# A nanobody against a DUF4275 protein

The target was a DUF4275 family protein, or possibly one domain of it, from an unclassified Exiguobacterium. Its binding site combined a largely nonpolar strand surface with a loop leading into a helix.

Target sequence: MEQLIRQLTFKRVGVTLVESGGRLLRERWRNTFLDEGRQVRPFLWEQLLESDVKGTKADDAFNRAKTWKCYLFFESSTDIAILDFSQSKLVKRSDFVVWESEYADLYIVDEHMTWTYVVPHEQEYGPYFIKRIKGEPK

Starting nanobody: QVQLQESGGGLVQPGGSLRLSCAASGTTISNNVLGWYRQAPGKERELVASILLGDLLNYAESVEGRFTISRDNVKNTLYLQMNSLKPEDTAMYYCRDFTNNSWGQGTQVTVSS

Structure prediction before any mutation:
């Protein structure tokens, strides 16, 4: 996590580490953003709802949507962080690329689960940006 | 200007119970990510329990089943109910509002036979 925090801090992203809860946040995220027909795929980013917003378009959409209270979680680690983009520079995929395998697949979601930005460890895929119309209450 | 004030610590025998309170001002905690940390002498501070978004509750393995985190939105107060206390639970306990990155000053819990 230290490498990722350094990269984000260089972009003036506020980072508050919460040492656990990633499994619980992941379950809430799954109920919002996954395509049930793809549940057999091994990684969460392979199970995403179909979206035309990927690559640099996803970076652009994320830069327009990013804000004060976002949550960061990972495929493998149970760590989470709270992110503050309110004073941040523009970001792109390379700002989230790390070599620590437990943090290499990462997921950012806003406080209200209205959008997500997803960075797979495999450079050939993503990033993805998915926006959802508000659904049922929490 | 967010302020957090812990109370409810003290001396208790093994097997006993305590309830810690964390009164908040300068924020409304009803939608915040909140938690309790503890720090024993000579050890690093550790997360004990947290309330995540959607009111998801998370506990350290060492306290699961014995401790309960909760909040009262009317009183703007976070709680930690600690049951079946053990000597290894002896520590300074801190509340934290992760949303505002604010800490309380701590309350001492001592479990001694």

Numbering is sequential along each chain, without antibody conventions. All structures and outcomes were computed rather than measured, with each effect judged by comparing modelled interfaces. Each candidate carried replacements in the nanobody and was compared with the parent sequence, the best design up to that point.

## CDR1, CDR2 and the target's strands

The first candidate combined N32L in CDR1 with L52P and L53G in CDR2, and predicted affinity decreased. N32 had made no steady contact, but L52 had touched the target's V18 and I80, and L53 its Y71. The candidate could not be placed reliably, perhaps because proline and glycine removed nonpolar surface and reshaped the loop.

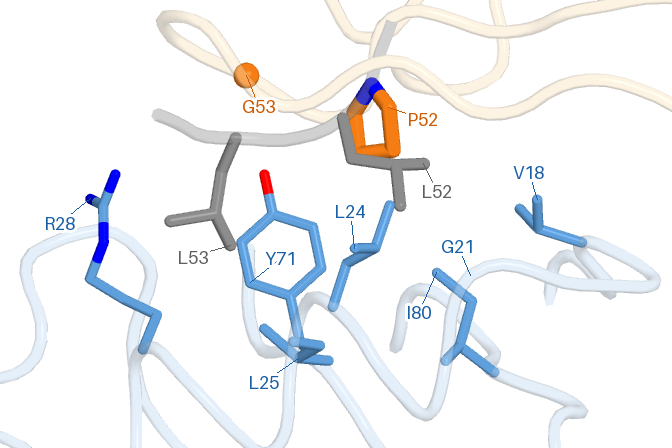
L52P and L53G on the earlier pose near target V18, Y71 and I80, with old side chains gray, new ones orange and target residues blue. Throughout, dashed lines are the polar contacts of just the one model drawn; the text counts only contacts that most of the models share.

V33L, in CDR1, scored below the parent sequence. Valine had rested against the target's I82, whereas leucine left the binding geometry uncertain. The contacts did not explain why.

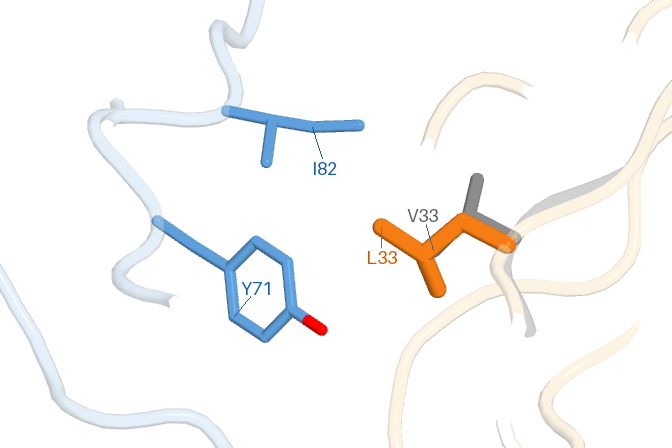
V33L near target Y71 and I82.

L53F brought a predicted gain and was carried forward. Leucine had touched only the target's Y71; phenylalanine also reached K69 and I82, and its backbone hydrogen-bonded to Y71. The binder's E64 met the target's R23 as well. Broader coverage of the strands plausibly helped.

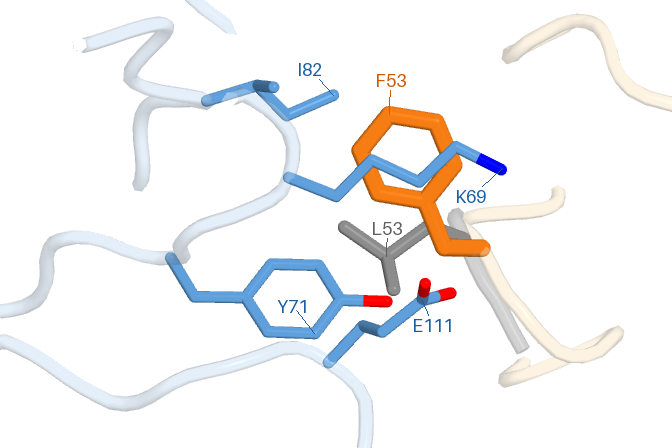
L53F near target K69, Y71 and I82, with the old binder laid onto the new pose.

L52W and L56Y, with F98N in CDR3, were strongly disfavored by the calculation. In the parent sequence, L52 had met the target's V18 and Y71, L56 its L24 and L25, and F98 its T16 and V18. No dependable complex emerged. Added bulk or polarity at any of these greasy contacts could have been responsible.

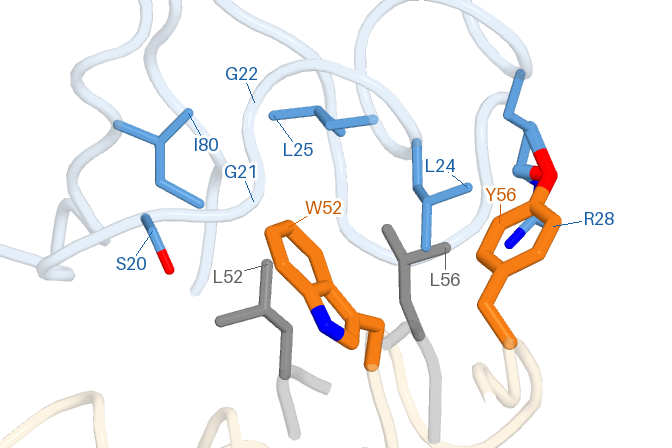
L56Y and L52W near target L24, L25, R28 and I80.

V33L, now alongside F53, gave a large predicted loss. Valine's contact with the target's I82 again gave way to an unresolved binding mode.

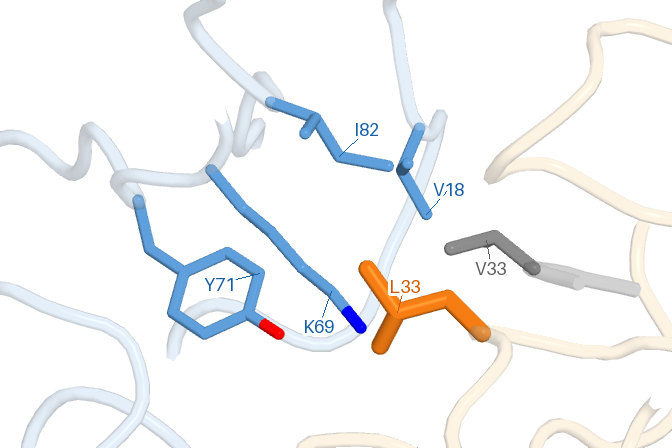
V33L near target V18, Y71 and I82.

With L52V, predicted affinity decreased sharply and the nanobody had no clear placement. Valine, shorter and branched closer to the backbone, may have been unable to span the target's V18 and Y71 as leucine had.

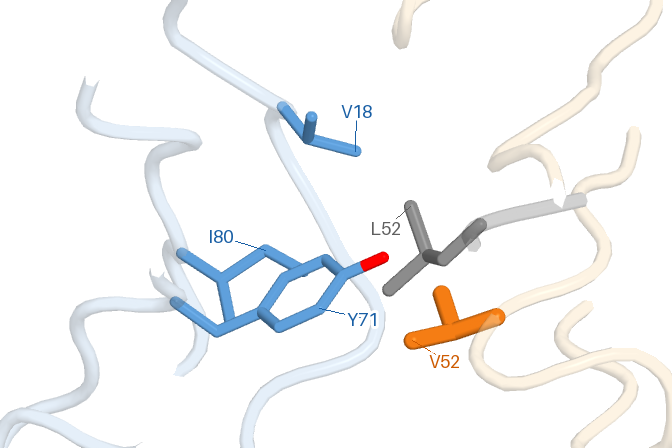
L52V near target V18, Y71 and I80.

## CDR2, the target's helix and neighboring contacts

The combination of V33L, F53L and L56F was superior by the score and became the parent sequence. L33 kept the contact with the target's I82. L53 retained phenylalanine's contacts and added C70 and E111, while F56 extended from L24 and L25 to R28 on the target's helix. The binder's N58 shifted its hydrogen bond from the target's G22 to G21, and the contacts of E64 with target R23 and F98 with target T16 lapsed. This sequence differed from the first V33L candidate only by F56, suggesting that the ring helped the binder settle in a way that accommodated L33.

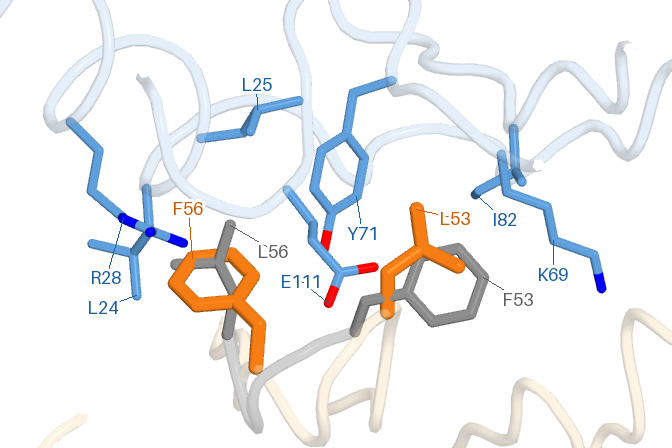
F53L and L56F near target L24, L25, R28 and Y71.

Y59W, in CDR2, increased predicted affinity and was retained. The backbone hydrogen bond to the target's R23 persisted, and the larger ring reached L24, probably burying more of that leucine. The binder's L33 also gained the target's T16, and N58 bonded to the backbone of target L24.

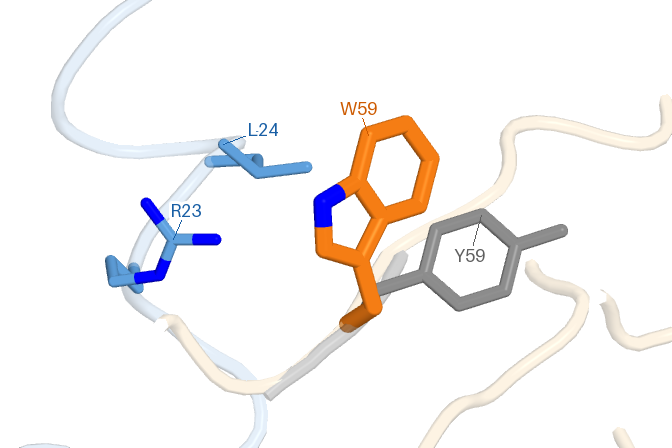
Y59W near target R23 and L24.

A candidate carrying L33E, F56Y and the CDR3 replacement R96L scored far below the parent sequence. Its position on the target was indeterminate. It put a charge where L33 had met the target's T16 and I82, added a hydroxyl to the ring beside target L24 and L25, and removed R96's salt bridge to target E19. These effects could not be separated.

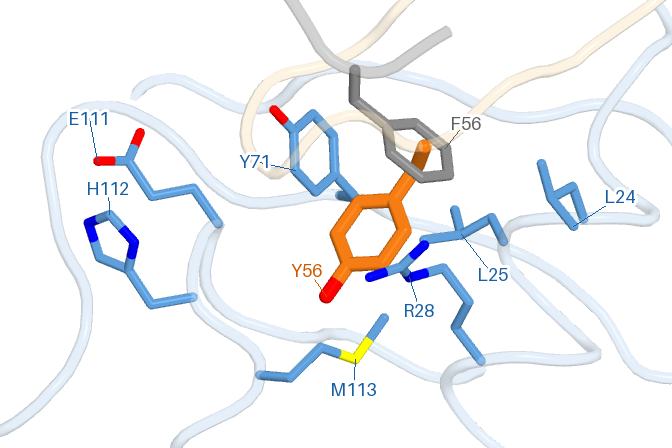
F56Y near target L24, L25 and R28.

L33Q produced a predicted loss. Glutamine still touched the target's I82 but no longer T16, and its amide presumably suited this surface less well. Elsewhere, the binder's Y37 traded the backbone of target E19 for its side chain, L47 left target S20, and N58 lost its bond to target L24.

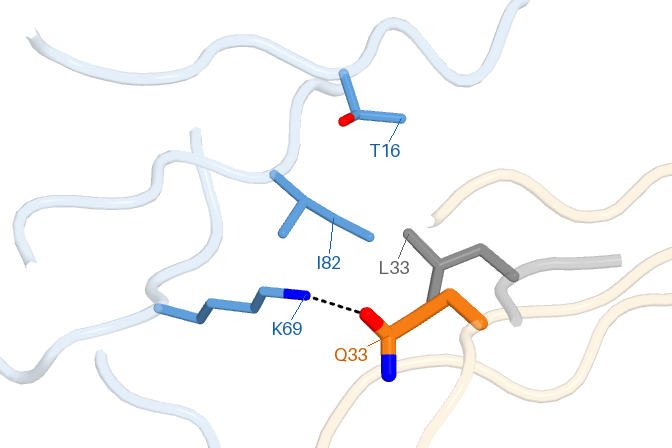
L33Q near target T16, K69 and I82.

The reversion F56L was inferior by the score. Leucine contacted the target's R28 and Y71 instead of L24 and L25. This supported the inference that phenylalanine contributed by covering the helix's two leucines.

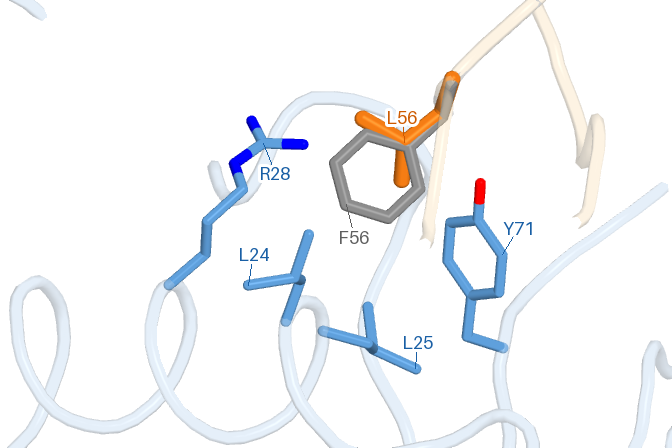
F56L near target L24, L25, R28 and Y71.

N58D, in CDR2, was favored by the calculation and entered the parent sequence. Asparagine had touched the target's L24 and hydrogen-bonded to the backbone of G21 and L24. Aspartate lay against G22, R23 and L24 and bonded to the backbone of R23, L24 and L25. Backbone NH groups are exposed at the start of a helix, so the carboxylate probably acted as a cap. The binder's Y37 also gained a bond to the side chain of target E19.

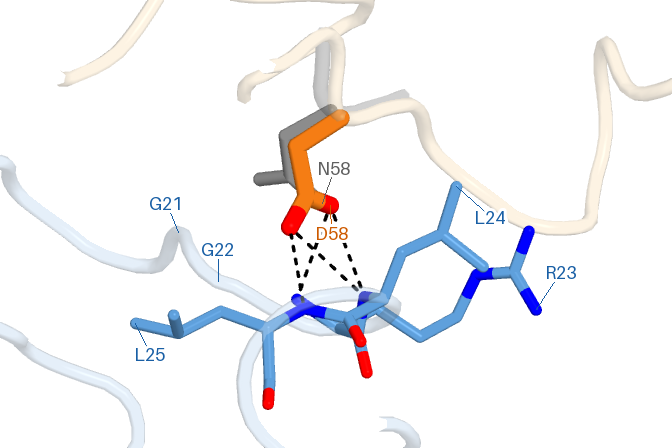
N58D near target G21, G22, R23, L24 and L25.

## The nonpolar contacts across strands and helix

Together, L52R, F56D and F98I caused a steep predicted loss. L52 had contacted the target's V18 and Y71, F56 its L24, L25 and R28, and F98 its V18. The model found no convincing arrangement, possibly because two charges now faced largely nonpolar surfaces, although the lost ring at position 98 may also have mattered.

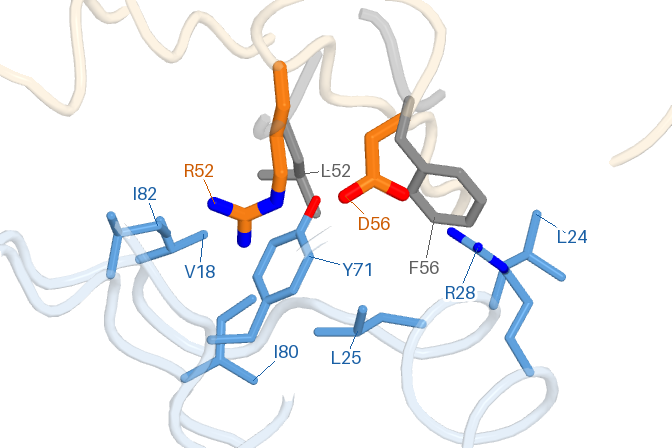
L52R and F56D on the earlier pose near target V18, L24, L25 and Y71.

L52F was far inferior by the score and left the docking uncertain. Since both smaller and larger nonpolar residues had fared poorly, the space by the target's V18 and Y71 appeared to select for leucine's shape.

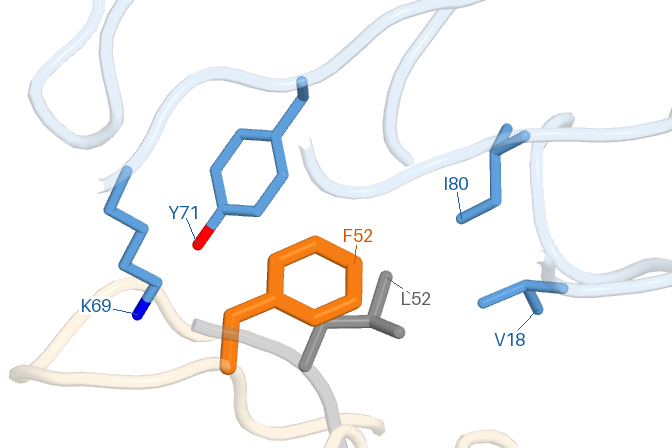
L52F near target V18, Y71 and I80.

For L53P, F56L and D58N together, predicted affinity decreased greatly, with no trustworthy pose. Proline lacks a backbone NH, which may have cost L53's hydrogen bond to the target's Y71. The other replacements removed the ring over the target's helix and the charge at its start, each already favored in isolation.

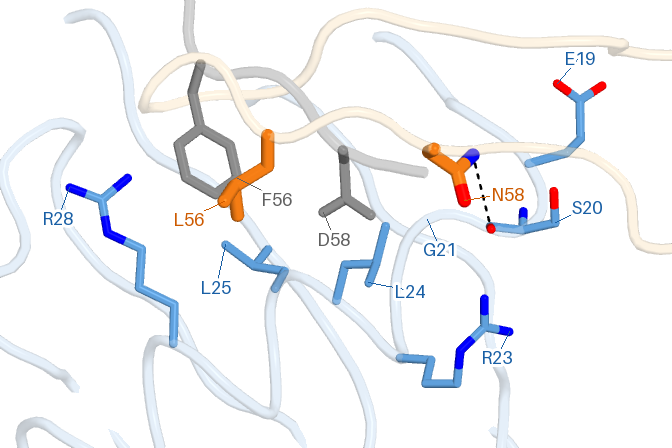
D58N and F56L near target R23, L24, L25 and R28.

F56V was heavily disfavored by the calculation, and the complex was poorly defined. Valine was probably too short to replace phenylalanine across the target's L24, L25 and R28.

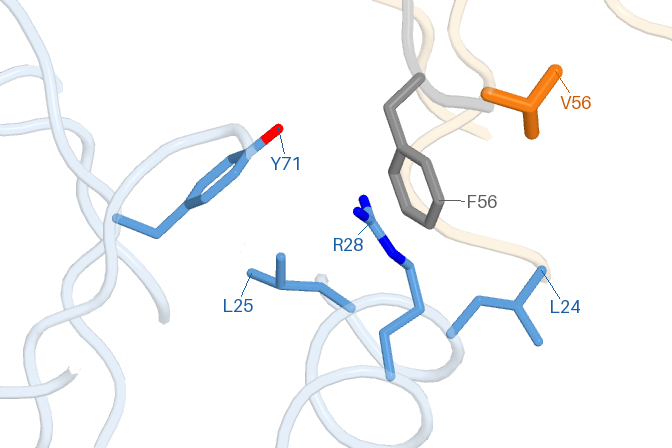
F56V on the earlier pose near target L24, L25 and R28.

## The interface as a whole

The best design carried V33L, L56F, N58D and Y59W. It scored far above the starting nanobody, and its interface was predicted with confidence.

Final nanobody: QVQLQESGGGLVQPGGSLRLSCAASGTTISNNLLGWYRQAPGKERELVASILLGDFLDWAESVEGRFTISRDNVKNTLYLQMNSLKPEDTAMYYCRDFTNNSWGQGTQVTVSS

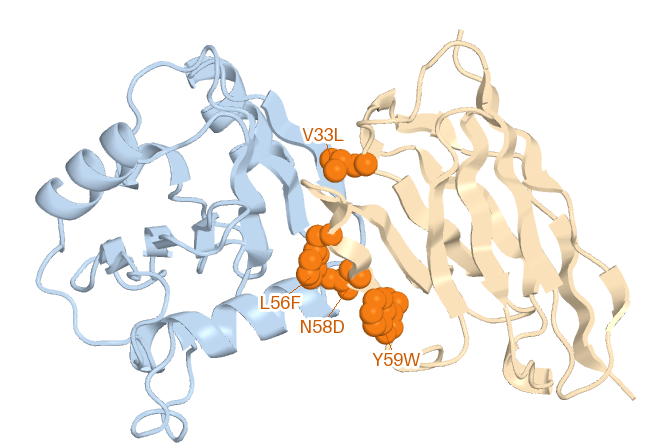
The final complex, with the target pale blue, the binder pale orange and side chains differing from the start as orange spheres.

The predictions favored a binder that covered both strands and helix. On the strands, this meant L52 against the target's V18 and Y71, and a nonpolar residue at 53 whose backbone could bond to Y71. Position 33, by the target's I82, preferred leucine to glutamine, though leucine scored well only in the company of F56. At the helix, the calculation favored F56 across the target's L24, L25 and R28, W59 beside L24, and D58 accepting backbone hydrogen bonds.

Binder Y37 and R96 engaged the target's E19, E64 paired with its R23, and F98 touched its V18, but none was tested alone. The predictions argued against resizing L52, shrinking F56 or neutralizing D58 and, less directly, against proline in CDR2 or charges at the nonpolar contacts.